# Single edits to a minibinder modelled against N-acetylmannosaminyltransferase

An arginine stood out in the binding site on this N-acetylmannosaminyltransferase from Cyanophyceae. It projected from a target helix toward the β-sheet of a 94-residue minibinder, where it met aromatic, acidic and amide side chains together. All structures and binding effects described here were computed, and none was measured.

Target sequence, possibly one domain of the enzyme: MSEAALLDSVLGLPVHLMDDYITWLRSRLEQGIGTHVITLNAEMTIQAEQHTALAHAIQQAELVIPDGAGIVLYMLLRGKRIQRCPGIELAELLLHNLGQTPNSSPVFFYGGSPGVAAKAAKTWQQRSPHLQIVGTEHGYLSPIESEKLAQTLQKLQPKLILVGLGVPRQELWITQNRHLCPQATWIGIGGSFDIWAGVKSRAPAWLGDNHLEWLYRLYQEPWRWRRMSALPKFAGKALVHRLTQI

Starting binder sequence: MEEIIYNEDSISLKRKSKDGNKEILISGFERDDGSGRYMIDVYFIENKKLKLFIQSKVFKDEKEGLKFMKKAAKKLFKEDDPEEVKKKFLKLLS

Backbone model:
């Protein structure tokens, strides 16, 4: 971990706090130091309790950022004010910076429903003509197609790989496949491809600033209503952890 | 030991070996596009490390996916070798 990082904990999982994530990541990307970036939120912490490989992946990741409003609230309940680091914004800054120079490092987009990553890539390519998005793939491949993707990545050797498969799939897929591109930066980005492709809109900043982003997500994806139990579980566990911490 | 795990976006069937060092997790979930299509992932974990992650073909709906998950659990949960789990899972998909 860099000298600027402060290691902290969310329900037994690491979180890395630093002032300038983008400078730290750009340095690693430029030096070809393999990096797994995990965007920690409340849902991920709850799933990690029941999924030991996910917990292990989080513990082994080189960078775990406080992506979700729930993480910020957890830290506030522990008496710490921290800045949220949204994974989509970090990824956008990386892509913007890569797009500023000719012969930029190759980028690969993997995830989303069929066609979504390709559309997101077109949007970025129009915005940043120097950006080298060398390939895209959707997240619902058959086993044979998955093997072909691995061969493609090994051949292309992208330096930045954005993975939008959702939790826990994206982190576990990265864990299984990061050896194919050992110098790459791998970032789980959830639904960011949908936003870049124009299929979904990002929550207004005031909702994120007021920790209401989850409500906007529910509004956009009403089929999730039946299964929303992670936030109450996280809140309860955060309170118990706060009360038992001595 | 076997258990069922309910998450926001998925239903999982889990089996741990007697010594607790090996786990098989079969996770079913709907595609995140409102289509109702269903996917199944199989994980093999040994000593907290991922040894296998393999995903299924697309199933028509949750009903078909859950039916397949029950069949997969019956075939896979007795295995302690990730290569045998992979082989049997691929055979079930064919």
């Amino acid at each position: 971990m860099s000298e600027a990082a402060l290691l902290d904990s969310v329900l037994g999982l690491p979180v890395h706090l630093m002032d300038d994530y983008i400078t730290w990541l750009r340095s690693r990307l430029e030096q070809g130091i393999g990096t797994h970036v995990i965007t920690l939120n409340a849902e991920m912490t709850i799933q990690a309790e029941q999924h030991t490989a996910l917990a292990h992946a989080i513990q082994q990741a080189e960078l775990v950022i406080p992506d979700g409003a729930g993480i910020v609230l957890y830290m506030l309940l522990r008496g710490k004010r921290i800045q949220r680091c949204p994974g989509i914004e970090l990824a956008e800054l990386l892509l913007h910076n890569l797009g500023q120079t000719p012969n930029s490092s190759p980028v690969f987009f993997y995830g989303g429903s069929p066609g979504v990553a390709a559309k997101a890539a077109k949007t970025w390519q129009q915005r940043s003509p120097h950006l080298q998005i060398v390939g895209t793939e959707h997240g619902y491949l058959s086993p044979i197609e998955s093997e072909k993707l691995a061969q493609t990545l090994q051949k292309l050797q992208p330096k930045l790989i954005l993975v939008g498969l959702g939790v826990p799939r994206q982190e576990l897929w990265i864990t299984q496949n990061r050896h194919l591109c050992p110098q790459a930066t791998w970032i789980g980005i959830g639904g960011s491809f949908d936003i870049w492709a124009g299929v979904k809109s990002r929550a207004p900043a005031w909702l994120g600033d007021n920790h209401l982003e989850w409500l906007y997500r529910l509004y956009q994806e009403p089929w999730r209503w039946r299964r929303m139990s992670a936030l109450p579980k996280f809140a309860g566990k955060a309170l118990v952890h706060r009360l038992t911490q001595i | 030991m076997e258990e069922i795990i309910y998450n926001e976006d998925s239903i999982s069937l889990k089996r741990k070996s007697k010594d607790g060092n090996k786990e098989i997790l079969i996770s079913g979930f709907e595609r995140d596009d409102g289509s109702g299509r269903y996917m199944i992932d199989v994980y093999f974990i040994e000593n907290k490390k991922l040894k296998l992650f393999i995903q299924s073909k697309v199933f028509k709906d949750e009903k078909e996916g859950l039916k397949f998950m029950k069949k997969a659990a019956k075939k896979l949960f007795k295995e302690d070798d990730p290569e045998e789990v992979k082989k049997k899972f691929l055979k079930l998909l064919s």

The arginine was target R169, and nearby target L172 and W173 offered a hydrophobic surface. Elsewhere the binder's sheet met target Q50 through H56, and one of its loops lay against target Y140. Each variant carried a single binder edit and was compared with the incumbent, the best design up to that point.

## 1. I45L

Binder I45, in strand 4, packed against target A53. Introducing I45L produced a decline in predicted binding, and the starting design remained the incumbent.

The leucine touched target T52 as well as A53, and binder K48 also reached T52. However, binder K49 left target H56, and binder L50 left target A53. Moving the side-chain branch away from the backbone probably disturbed the neighbouring residues, and leucine is also less suited to a strand than the β-branched isoleucine.

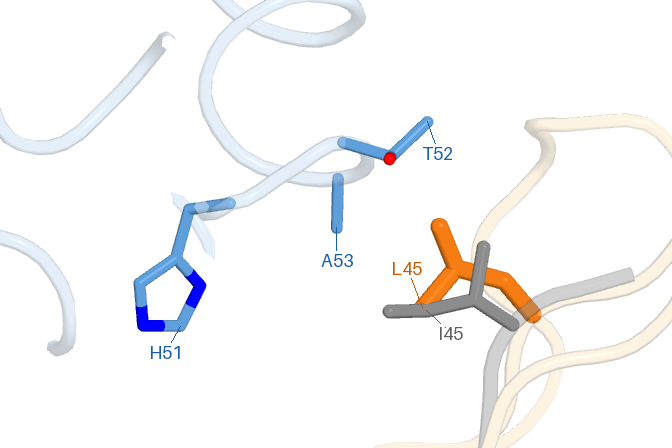
I45L beside target H51, T52 and A53, with the old side chain in gray, the new one in orange and target residues in blue. These views use one predicted model apiece and draw its polar contacts as dashes; the text counts only contacts that most of the models share.

## 2. F53W

Binder F53, in strand 5, rested on target L172 and W173, and its backbone formed a hydrogen bond with target Q176. F53W seemed to diminish the modelled affinity greatly and was discarded.

Tryptophan kept the hydrophobic contacts and extended to target R169. The backbone bond to target Q176 disappeared, as did the contact between binder L50 and target A53. The larger ring system may have fitted only by displacing the strand that carried it.

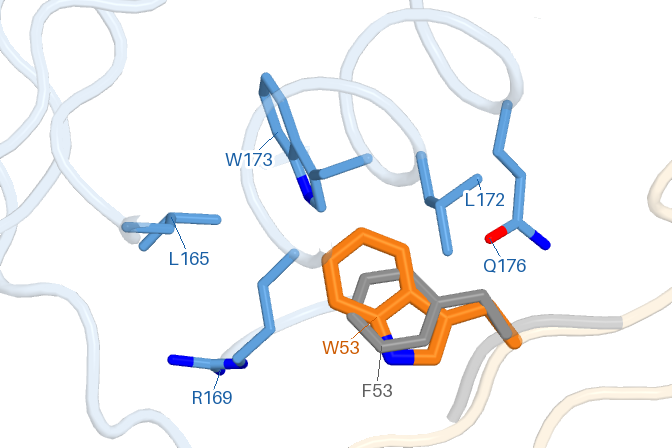
F53W among target L165, R169, L172, W173 and Q176.

## 3. F53K

This edit put a flexible, positively charged chain in place of the phenyl ring that covered target L172 and W173. Swapping in F53K was predicted to leave a much weaker binder, so the incumbent stood.

The variant could not be placed on the target with confidence, and no new contacts could be assigned. Lysine would presumably have covered the hydrophobic surface poorly while bringing a like charge near target R169.

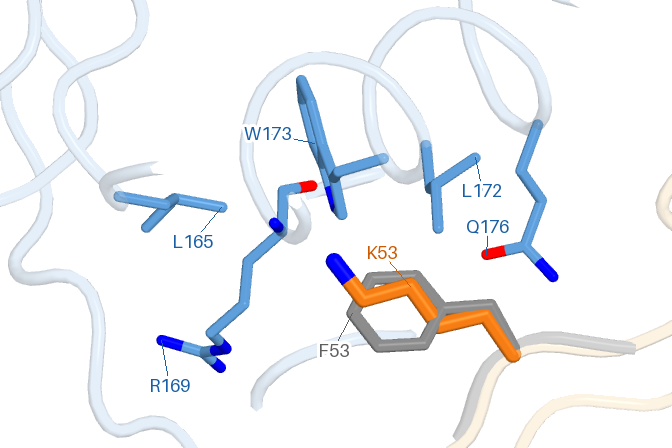
F53K laid onto the earlier design's pose, with target L165, R169, L172, W173 and Q176.

## 4. F29M

Binder F29, in strand 3, packed against target R169. The computed verdict on F29M was a probable impairment, and the edit was not retained.

Methionine still touched the arginine, but in the adjoining binder loop D32 lost its backbone hydrogen bond to target Y140 and D33 lost its bond to target S113. An aromatic face can interact favorably with a guanidinium group, and a flexible thioether was probably a poorer partner.

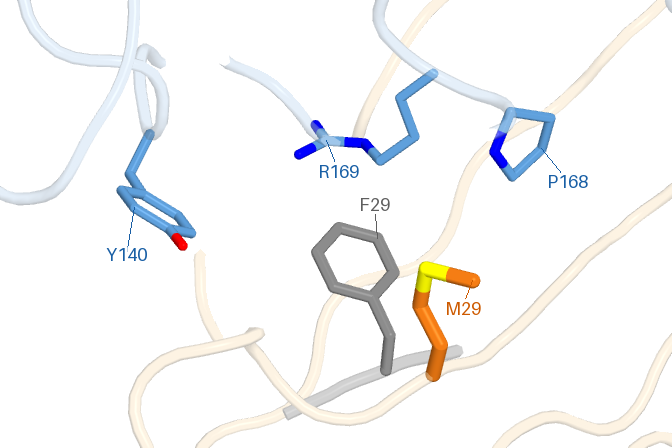
F29M near target Y140, P168 and R169.

## 5. F53Y

Tyrosine added a hydroxyl to the binder ring that lay on target L172 and W173. Introducing F53Y decreased the predicted affinity, though less severely than tryptophan or lysine had, and phenylalanine stayed.

The ring retained its hydrophobic partners, but it now packed against target Q176 without the backbone hydrogen bond. The hydroxyl gained no hydrogen bond to the target in return. The site appeared to accept the aromatic shape while penalizing the extra length or polarity.

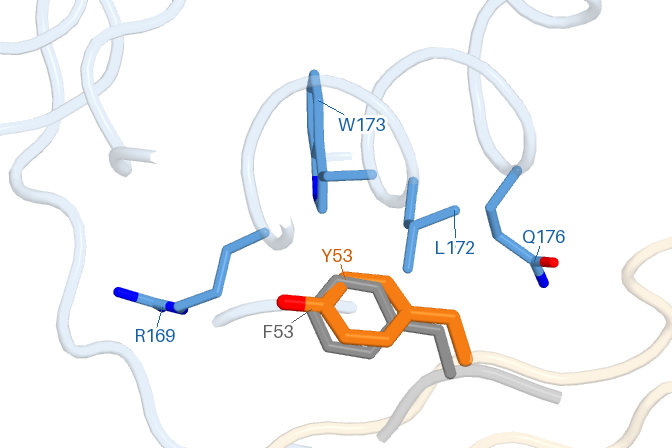
F53Y with target R169, L172, W173 and Q176.

## 6. F53T

Threonine, a small β-branched residue, replaced the same ring over target L172 and W173. Compared with the incumbent, the binder carrying F53T showed a large loss of computed affinity and was set aside.

Threonine touched only target Q176, with no backbone bond. Binder L50 exchanged target A53 for T175, and binder E8 lost target M228. The short side chain probably left the hydrophobic surface uncovered. Taken together, the variants at position 53 suggested a close match to phenylalanine in both size and character.

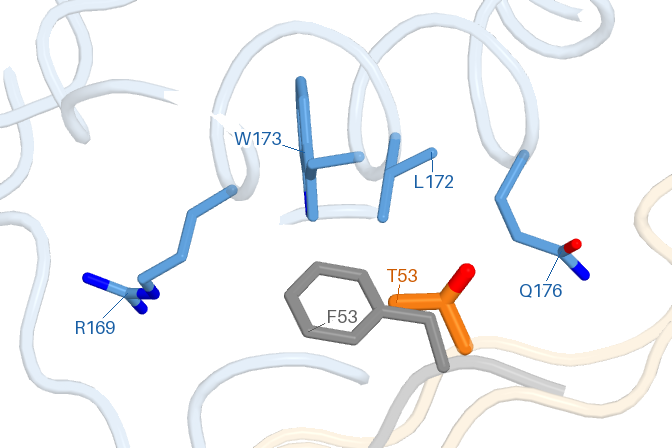
F53T with target R169, L172, W173 and Q176.

## 7. Q55L

Binder Q55, in strand 5, formed hydrogen bonds with target R169 and the backbone of target L141. Introducing Q55L brought a steep decline in predicted binding, and the incumbent was unchanged.

Leucine merely packed against the arginine. Binder F53 gained contact with target R169, and binder K86 formed a salt bridge with target E147. Meanwhile, binder D32 and D33 lost their bonds to target Y140 and S113, and binder E8 left target M228. The glutamine amide, able to both donate and accept hydrogen bonds, had probably satisfied polar groups that a hydrocarbon of similar size could only cover.

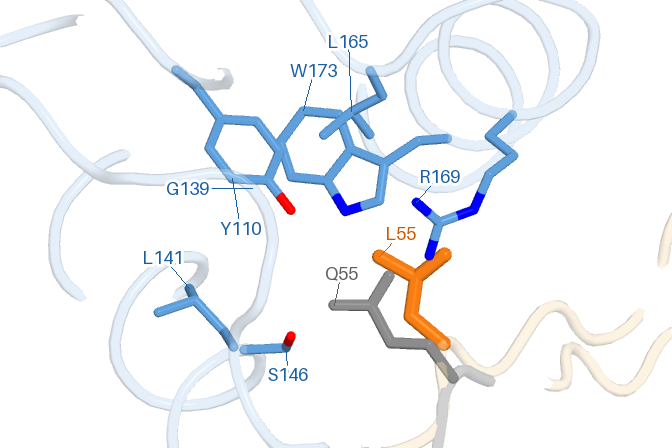
Q55L surrounded by target Y110, G139, L141, S146, R169 and W173.

## 8. E8N

Binder E8, in a loop, lay against target R227 and M228. In the model, E8N seemed to leave affinity essentially intact, and it was not adopted.

Asparagine kept those contacts, touched target S229, and formed hydrogen bonds with the S229 side chain and the target backbone at R227 and S229. The added bonds did not explain the flat result. If this loop was exposed, they may simply have replaced comparable bonds to water.

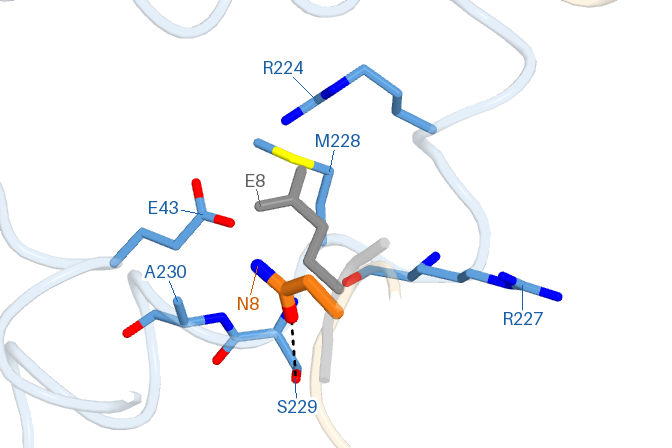
E8N near target E43, R224, R227, M228 and S229.

## 9. R31P

Binder R31, in the loop after strand 3, packed against target Y140. Swapping in R31P was predicted to give a stronger binder, and this variant became the incumbent.

Proline also packed against the tyrosine. Binder D32 lost its backbone bond to target Y140 and binder E8 lost target M228, so the contacts alone did not account for the gain. A compact, nonpolar residue may have suited the tyrosine ring better than a long, charged one that paid more to be immobilized.

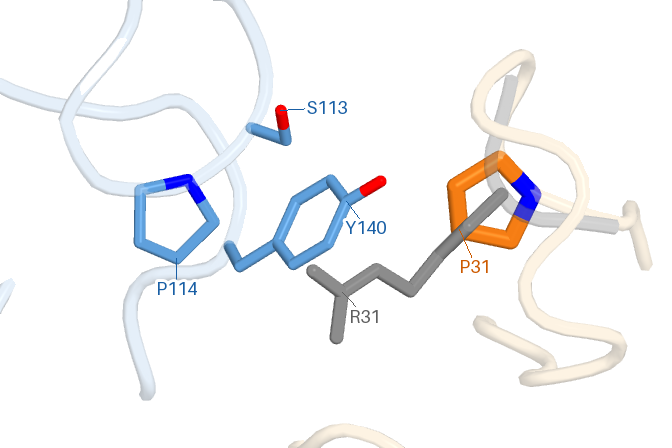
R31P beside target S113, P114 and Y140.

## 10. P31V

The newly installed binder proline, resting on target Y140, was exchanged for valine. The computed verdict on P31V was a probable improvement, and the valine variant took over as the incumbent.

Valine maintained the tyrosine contact, and binder D32 regained its backbone bond to target Y140, although it also came near the like-charged target D194. Valine plausibly preserved the compact hydrophobic contact while relaxing the constraint that proline had placed on the loop.

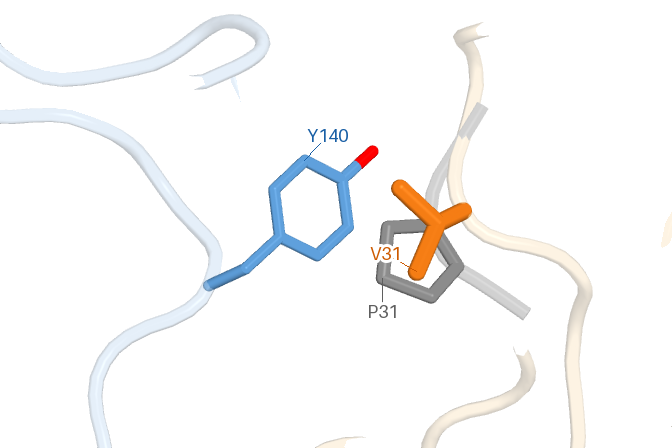
P31V against target Y140.

## 11. D32K

In the incumbent's loop, D32 bonded through its backbone to target Y140, formed a salt bridge with target K200 and sat close to target D194. Introducing D32K left the predicted affinity about the same, and aspartate was kept.

Lysine removed both the salt bridge and the acidic clash, while its backbone bonded to target S113 and Y140. With target charges of both signs nearby, the benefit and cost of reversing the charge may have cancelled.

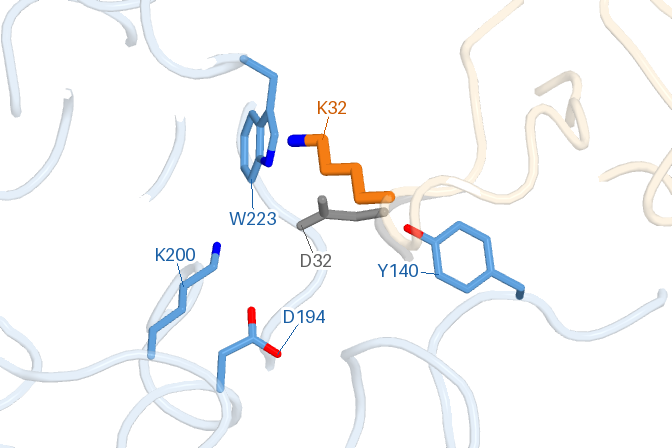
D32K with target Y140, D194, K200 and W223.

## 12. I45F

An aromatic ring replaced binder I45, the strand 4 residue that touched target A53. Compared with the incumbent, the binder carrying I45F showed a large loss of modelled affinity and was dropped.

Phenylalanine still touched the alanine, and binder K48 reached target T52. Further across the sheet, binder I5 lost target Q50, binder N7 lost target Q47, and binder K14 lost its bond to the target Q50 backbone. The bulky ring probably levered the sheet away from this part of the target. As with leucine, departing from the isoleucine shape appeared to cost contacts elsewhere.

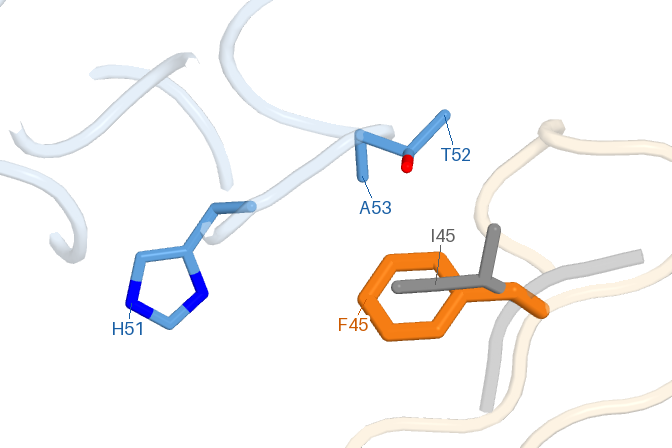
I45F beside target H51, T52 and A53.

## 13. K14R

Binder K14, in strand 2, donated a hydrogen bond to the backbone of target Q50. Introducing K14R produced no appreciable shift in predicted binding, and the incumbent stood.

Arginine kept that bond and also engaged the target Q50 side chain. Binder K48 gained contact with target T52, whereas binder E23 lost its hydrogen bond to it. Either long, basic residue seemed adequate, with the gains and losses perhaps balancing.

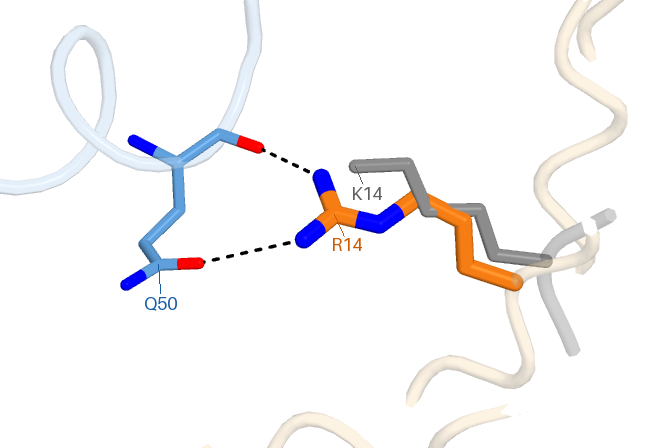
K14R with target Q50.

## 14. D32T

A small, neutral residue replaced binder D32, which lay near target D194 and K200 and bonded through its backbone to target Y140. D32T seemed to leave the computed affinity roughly intact and was not carried forward.

Threonine gave up the charge interactions, kept the backbone bond and added a side-chain bond to target Y140. Binder E8, F29 and D33 picked up contacts with target E43, Y140 and S113, respectively. Acidic, basic and neutral residues had performed alike at position 32, suggesting that its side chain contributed little overall.

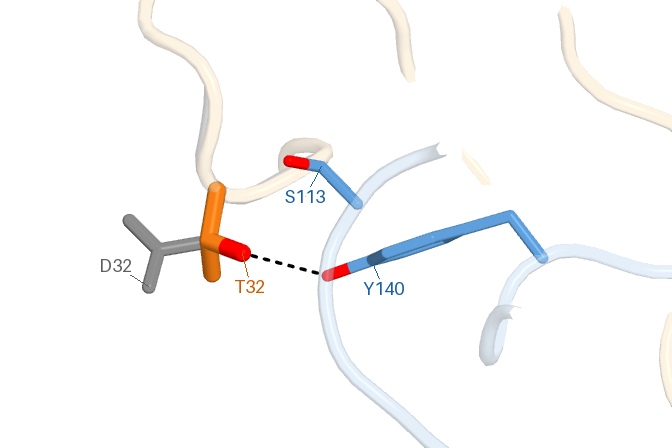
D32T with target S113 and Y140, the old binder laid onto the new pose.

## 15. S56T

Binder S56, in the loop after strand 5, only grazed target L141, S142 and P143. Swapping in S56T was predicted to leave a weaker binder, so serine was retained.

Threonine still brushed target L141 and S142 but no longer P143. Such faint contacts did not explain the decline. The added methyl group may have altered the local backbone next to binder Q55.

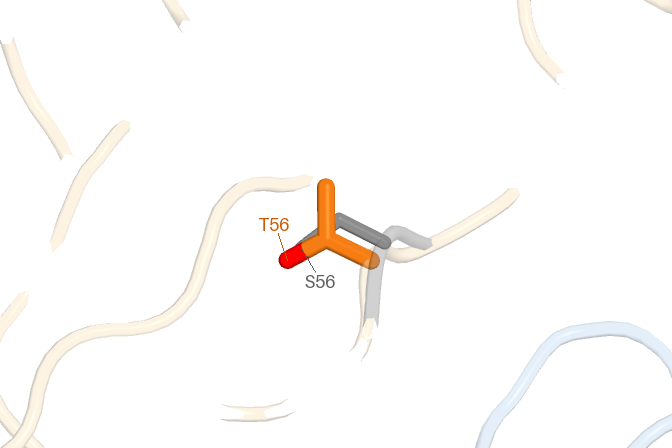
Close-up of S56T, with no target residue near enough to be drawn.

## The best design

The best design differed from the start only by R31V, reached through proline. Its predicted binding was far better than that of the starting design, and its interface was modelled with confidence.

Final binder sequence: MEEIIYNEDSISLKRKSKDGNKEILISGFEVDDGSGRYMIDVYFIENKKLKLFIQSKVFKDEKEGLKFMKKAAKKLFKEDDPEEVKKKFLKLLS

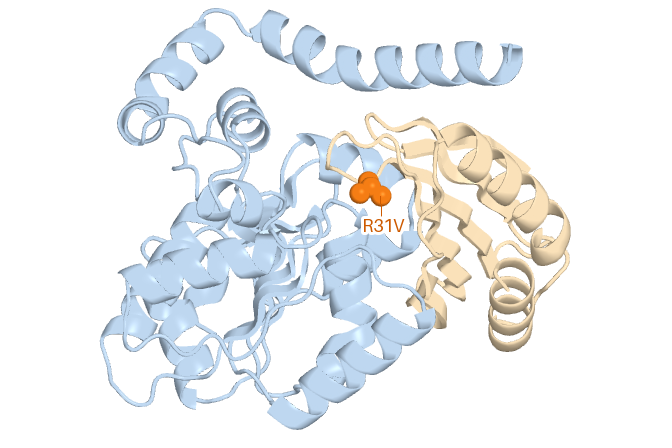
The whole final complex, with the target in pale blue, the binder in pale orange and the side chain that differs from the start as orange spheres.

## What the predictions favored on this target

The interface appeared to depend on closely matched side chains along the binder's sheet. The predictions favored phenylalanine at position 53 over target L172 and W173, an aromatic ring at 29 against target R169, and glutamine at 55 to bond with that arginine and the target L141 backbone. They preferred isoleucine at 45 against target A53, and a compact hydrophobic residue at 31 against target Y140, with valine the best of those tried.

Other contacts persisted but were never tested by an edit. These included the salt bridge from binder D41 to target R169, binder Y43 and L50 on target L172, binder M39 on target Y140, and binder L90 and L93 on target P143.

Positions 8, 14 and 32 tolerated the polar replacements tried, but extra hydrogen bonds there brought no predicted gain. The predictions argued against a larger, smaller or more polar residue at 53, leucine or a bulky ring at 45, methionine at 29, a hydrocarbon in place of the amide at 55, and threonine in place of serine at 56.